# Mutating a nanobody against a dihydrolipoamide acyltransferase

The target is the dihydrolipoamide acyltransferase (E2) component of a *Saccharopolyspora* pyruvate/2-oxoglutarate dehydrogenase complex.

Target sequence, possibly a single domain: MTDLHFPWPRQDPHEPGVLARWLAADGAPVRSGTAVAEVVTDGVRRTVRASASGTLWRQGAAGEHFAAGAVIGLIE

Starting nanobody, numbered sequentially rather than by an antibody scheme: QVQLVESGGGVVQPGRSLRLSCAASGFTISYYIMGWYRQAPGKQRELVASINNVGSNTNYADSVKGRFTISRDNSKNTMYLQMNSLKPEDTAVYYCAKGYYYRGKLLPTYWGQGTQVTVSS

Every structure and outcome here is computed rather than measured, with each mutation's effect inferred from how a prediction model rates the interface.

## Trial 1: Ile33 to Pro

The binder's Ile33, in CDR1, only grazes the target's Gln59. Mutating it to proline is predicted to diminish binding, so the starting design stays. The model cannot place the mutant confidently. So faint a contact hardly explains this, but proline may distort the backbone beside the interface.

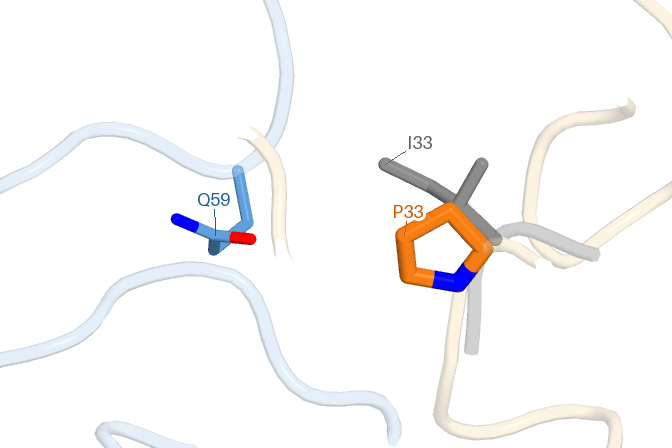
Ile33 to Pro near target Gln59, with the old side chain gray, the new one orange and target residues blue. The close-ups each come from a single predicted structure, whose polar contacts are dashed; a bond that most other predictions lack is treated as absent in the text.

## Trial 2: Tyr32 to Lys, Tyr100 to His, Tyr101 to Asn

The binder's Tyr32 rests on target Val71. In CDR3, Tyr100 lies against target Leu74, and Tyr101 makes a backbone hydrogen bond to target Gln59. The triple mutant greatly underperforms the starting design in silico, with no reliable pose. Polar replacements probably cover valine and leucine poorly, though no single mutation can be blamed.

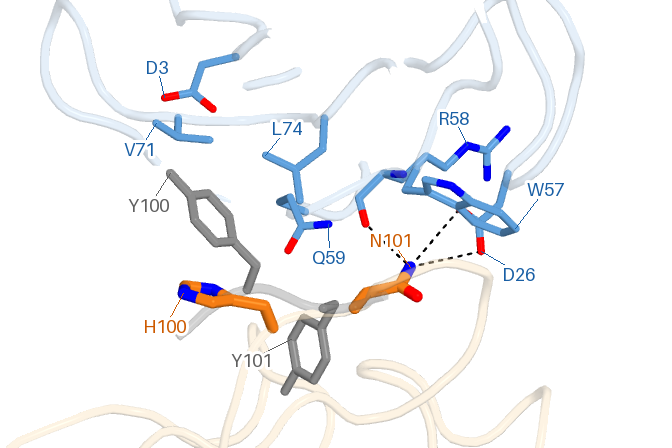
Tyr101 to Asn and Tyr100 to His, with target residues including Gln59, Val71 and Leu74.

## Trial 3: Val54 to Thr, Tyr100 to Ile

Val54, in the binder's CDR2, touches target His65 and Phe66, while Tyr100 covers target Leu74. Predicted binding is essentially unchanged, and neither mutation is kept. Thr54 retains only Phe66, and Ile100, still hydrophobic, keeps Leu74. Binder Asn52, Tyr101 and Tyr102 gain packing against target Glu64, Gln59 and Met1 respectively, perhaps offsetting the loss.

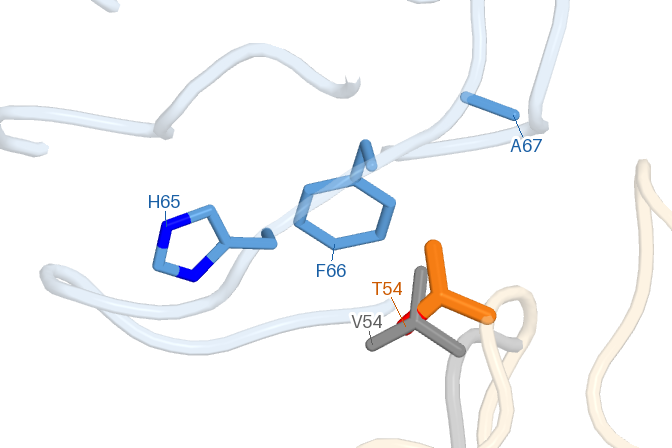
Val54 to Thr beside target His65, Phe66 and Ala67.

## Trial 4: Ser30 to Tyr, Tyr101 to Met

The binder's Ser30 brushes target Ala67 and Ala70, and Tyr101 has its backbone bond to target Gln59. This pair underperforms in silico and is dropped. No dependable pose emerges to explain why, although a bulky ring at position 30 might crowd the interface's edge.

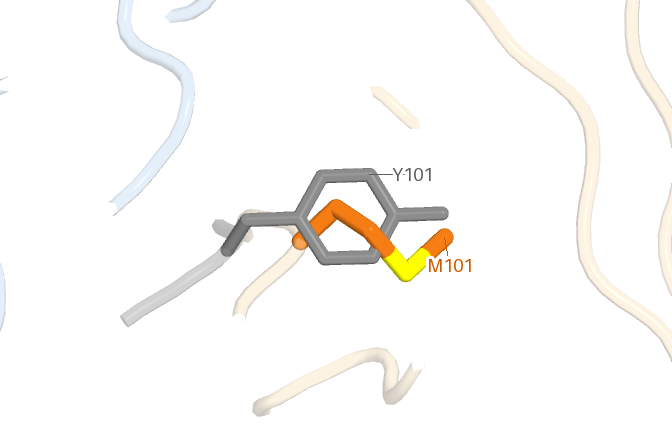
Tyr101 to Met, with the old binder overlaid on the new pose and no target residue near enough to draw.

## Trial 5: Tyr100 to His, Tyr101 to Trp, Arg103 to Gln

These CDR3 residues meet the target's Leu74, Gln59 and Trp57, in that order. Together the mutations are predicted to diminish binding, leaving the starting nanobody as the best design so far. The new pose is uncertain. Arginine's long chain and flat, charged tip suit a tryptophan ring, so losing it is one possible cause.

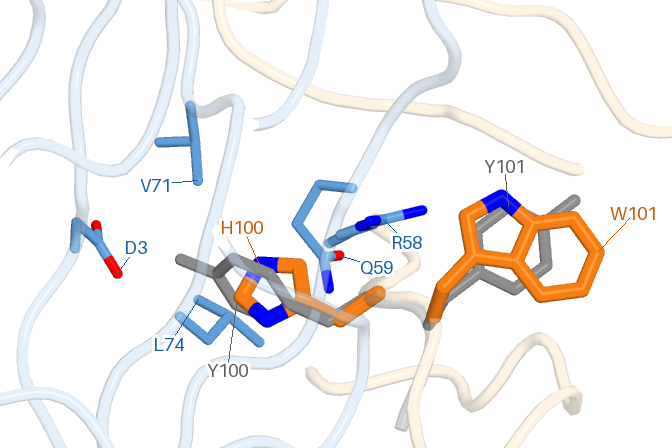
Tyr101 to Trp and Tyr100 to His, with target Asp3, Arg58, Gln59, Val71 and Leu74.

## Trial 6: Asn53 to Pro

Asn53, in the binder's CDR2, sits against target Phe66 and Ala70. Proline here is predicted to boost binding greatly, and this becomes the best design so far.

Pro53 lies against Phe66, and binder Tyr100 gains contact with target Asp3. A nonpolar ring probably suits phenylalanine better than a polar amide does. Proline also restricts the backbone, which may hold the loop in a shape that fits the target.

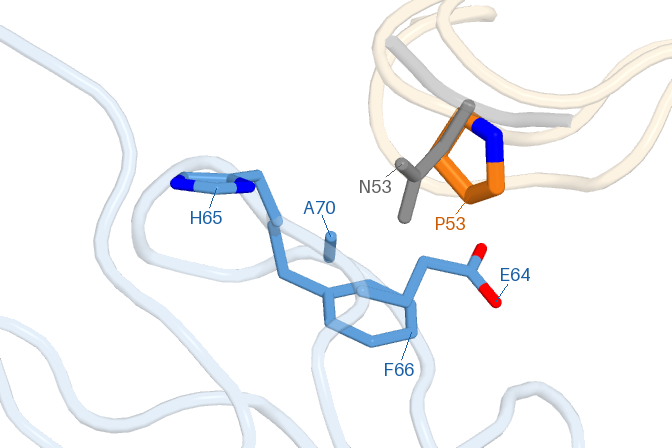
Asn53 to Pro among target Glu64, His65, Phe66 and Ala70.

## Trial 7: Tyr100 to Ile

With Pro53 in place, the binder's Tyr100 touches target Asp3, Gln59 and Leu74 and hydrogen-bonds to Asp3. Isoleucine underperforms in silico, so tyrosine stays.

Ile100 reaches only Leu74, probably because it lacks tyrosine's length and hydroxyl. The same mutation is tolerated alongside Thr54 in trial 3, which suggests that its cost depends on whether Tyr100 already engages Asp3.

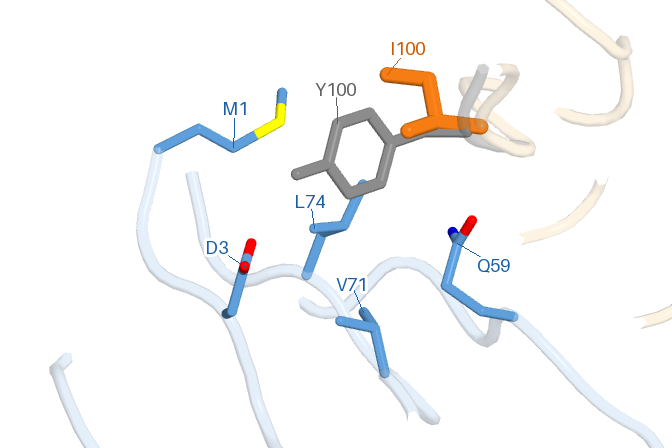
Tyr100 to Ile, with target Met1, Asp3, Gln59, Val71 and Leu74.

## Trial 8: Tyr31 to Arg, Tyr100 to Ile, Tyr101 to Asp

Tyr31, in the binder's CDR1, lies over target Gly69 and Ala70, and its backbone hydrogen-bonds to that of target Val71. Tyr100 and Tyr101 between them hold target Asp3, Gln59 and Leu74. The combination is predicted to diminish binding sharply and is discarded. With no trustworthy pose, one can only infer that two new charges may compound the known cost of Ile100.

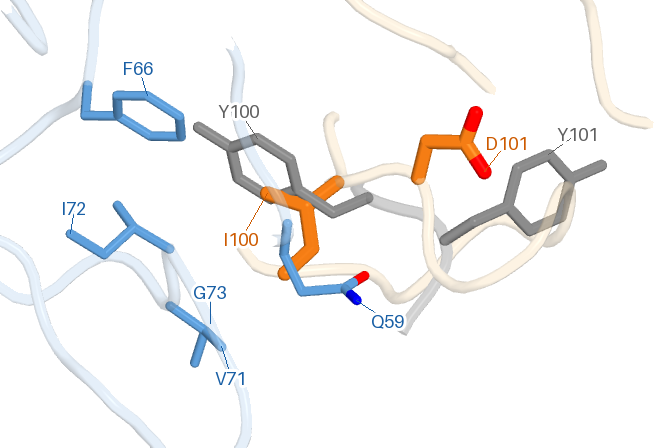
Tyr100 to Ile and Tyr101 to Asp, with the old binder overlaid on the new pose near target Gln59, Phe66 and Val71.

## Trial 9: Tyr32 to Val, Tyr101 to His

The binder's Tyr32 now hydrogen-bonds to target Asp3 as well as resting on Val71, while Tyr101 keeps its backbone bond to target Gln59. In silico, the mutant underperforms by a wide margin and is set aside. Its placement is unresolved. Valine's side chain cannot hydrogen-bond to Asp3, a plausible cost, but His101 may contribute too.

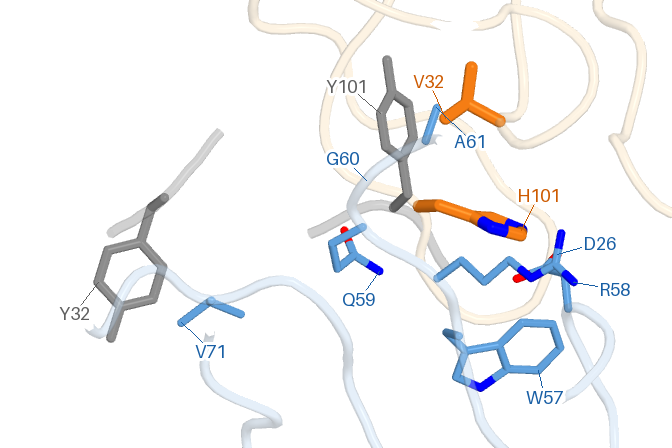
Tyr101 to His and Tyr32 to Val, with target residues including Trp57, Gln59 and Val71.

## Trial 10: Tyr31 to Phe

The binder's Tyr31 covers target Gly69 and Ala70 and pairs with the backbone of Val71. Removing its hydroxyl leaves predicted binding about level, and tyrosine is retained. Phe31 preserves all these contacts and also touches target Trp8, so the hydroxyl appears dispensable.

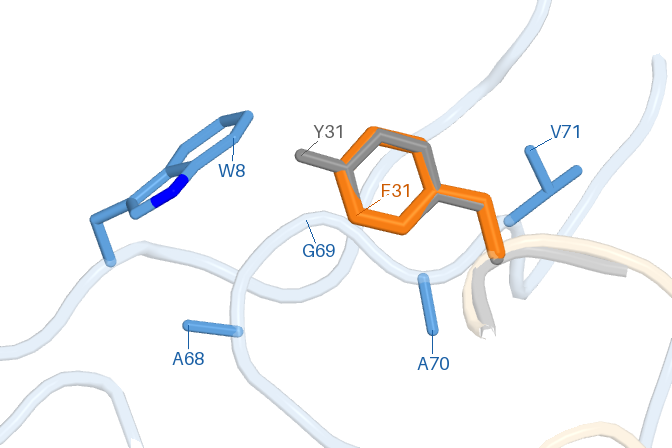
Tyr31 to Phe beside target Trp8, Ala68, Gly69, Ala70 and Val71.

## Trial 11: Tyr31 to Ser, Tyr102 to Asn

Binder Tyr31 lies on the target's Gly69 loop, while Tyr102 touches target Met1, Trp57 and Glu76 and hydrogen-bonds to that glutamate. Shrinking both is predicted to diminish binding severely, so neither mutation carries forward. The model finds no convincing pose. Small polar residues probably leave bare the surfaces that the two rings covered.

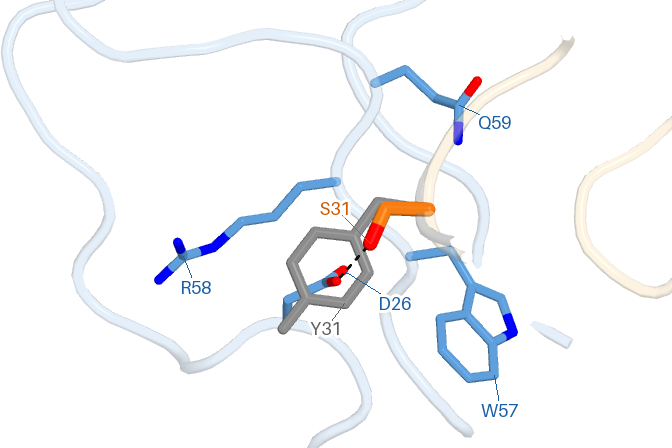
Tyr31 to Ser, with the old binder overlaid on the new pose near target Asp26, Trp57, Arg58 and Gln59.

## Trial 12: Ser30 to Gly, Tyr101 to Val

Binder Ser30 just reaches target Ala70, and Tyr101 meets target Gln59 through a backbone hydrogen bond. The pair outperforms the best design so far in silico, and both mutations join Pro53.

Gly30 and Val101 make the same contacts as their predecessors, but binder Tyr100 gains target Met1 and Tyr102 gains target Leu74. A backbone bond needs no aromatic ring, and a compact valine may help its neighbors settle. Glycine's flexibility could equally contribute.

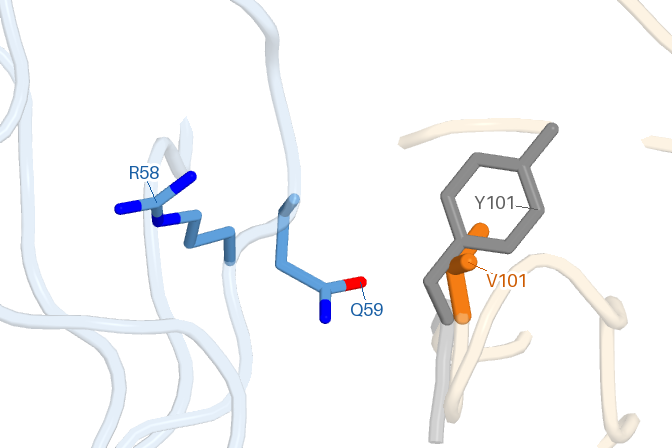
Tyr101 to Val beside target Arg58 and Gln59.

## Trial 13: Tyr31 to Ile, Pro53 to Asn, Tyr102 to Phe

Binder Tyr31 covers the target's Gly69 loop, Pro53 meets target Phe66, and Tyr102 spans target Trp57, Leu74 and Glu76. This variant underperforms heavily in silico and is not kept.

Ile31 and Asn53 preserve the old contacts, but Phe102, lacking a hydroxyl, loses Glu76. Packing also disappears between binder Asn52 and target Glu64, and between binder Tyr100 and target Met1. Trial 6 makes the loss of proline a likely contributor, though its share is not isolated here.

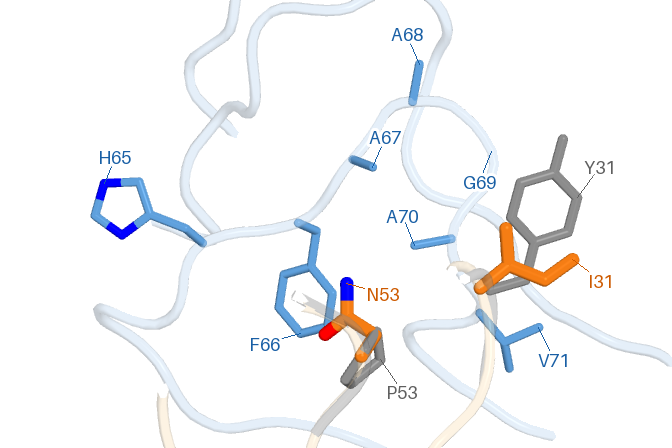
Tyr31 to Ile and Pro53 to Asn along the target stretch from His65 to Val71.

## Trial 14: Tyr100 to Arg

The binder's Tyr100 nestles among target Met1, Asp3, Gln59 and Leu74, hydrogen-bonding to Asp3. Arginine is predicted to diminish binding greatly and is rejected. Arg100 touches only Met1 and Leu74, forming no salt bridge with Asp3. This site appears to need tyrosine's shape and hydroxyl more than an opposite charge.

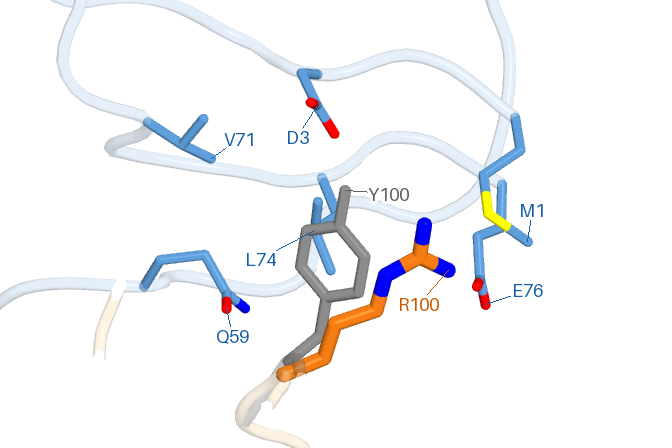
Tyr100 to Arg, with target residues including Met1, Asp3, Gln59 and Leu74.

## Trial 15: Val54 to Ile, Gly99 to Pro, Tyr102 to Arg

Binder Val54 rests on target His65 and Phe66, Gly99 has no consistent target contact, and Tyr102 touches target Trp57 and Leu74 while hydrogen-bonding to Glu76. The three mutations are predicted to boost binding, and all are kept.

Ile54 holds the same partners with a larger side chain. Arg102 gives up Leu74 but stays against Trp57 and forms a salt bridge with Glu76. Pro99 still makes no steady contact, though it may stiffen CDR3. Elsewhere, binder Tyr32 gains packing against target Asp3, while Asn52 loses its packing against target Glu64. The salt bridge is an appealing explanation, but the gain belongs to the set.

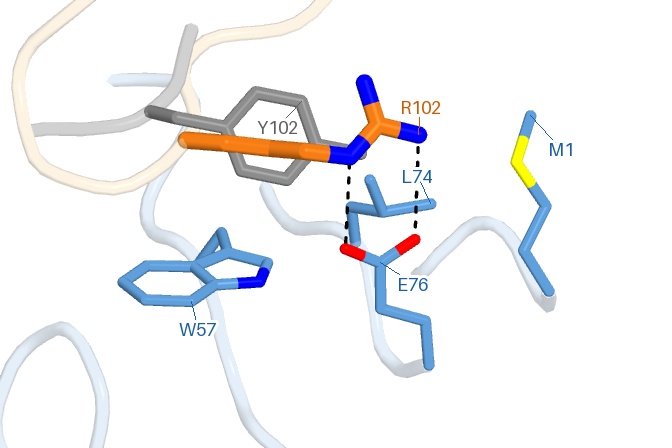
Tyr102 to Arg among target Met1, Trp57, Leu74 and Glu76.

## Trial 16: Tyr100 to Asp

Binder Tyr100 still contacts target Met1, Asp3, Gln59 and Leu74. The aspartate mutant underperforms drastically in silico and is dropped. Asp100 keeps only Leu74, and binder Arg102 loses its packing against target Glu76. Repulsion from Asp3 may play a part, but since isoleucine and arginine also fall short, the common cause is probably the loss of tyrosine's fit.

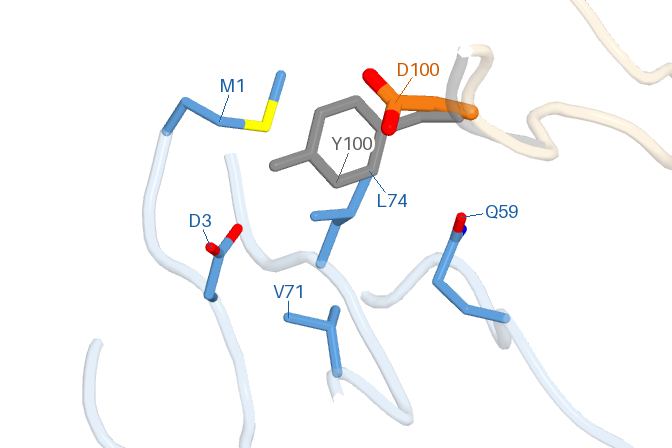
Tyr100 to Asp, with target Met1, Asp3, Gln59, Val71 and Leu74.

## What this target wants from a binder

The best design overall comes from trial 15 and carries Gly30, Pro53, Ile54, Pro99, Val101 and Arg102. It far outperforms the starting nanobody in silico, with a confidently predicted interface.

Final sequence: QVQLVESGGGVVQPGRSLRLSCAASGFTIGYYIMGWYRQAPGKQRELVASINPIGSNTNYADSVKGRFTISRDNSKNTMYLQMNSLKPEDTAVYYCAKPYVRRGKLLPTYWGQGTQVTVSS

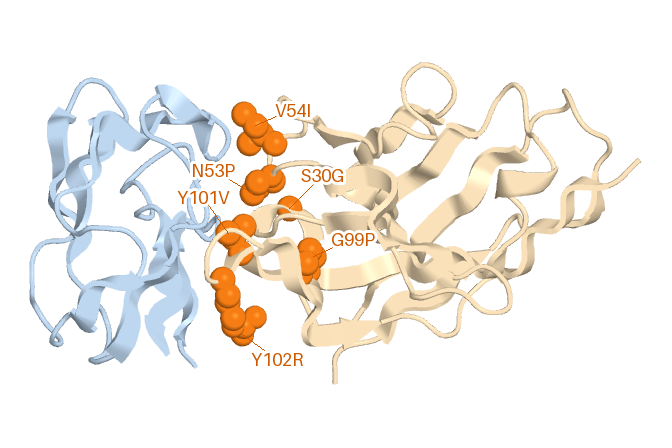
The final complex, with the target pale blue, the binder pale orange and side chains that differ from the start as orange spheres.

In CDR1, the predictions favor a ring at binder position 31, tyrosine or phenylalanine, over target Trp8, Gly69 and Ala70, with a backbone bond to Val71. Tyr32 links target Val71 and Asp3, though it is only tested alongside other mutations. In CDR2, they favor Pro53 against target Phe66, the clearest single gain, flanked by an aliphatic residue at 54 and by Asn52, which hydrogen-bonds to target Glu64.

In CDR3, they favor Tyr100, which reaches both target Leu74 and Asp3. Position 101 makes a backbone bond to target Gln59 and accepts valine. Position 102 seems best suited to a side chain that can lie on target Trp57 and bond to Glu76, as arginine or tyrosine does, with Arg103 also against Trp57.

The predictions argue against proline at binder position 33, a charged residue or isoleucine at 100 once target Asp3 is engaged, and trading several interface tyrosines at once for small or polar side chains.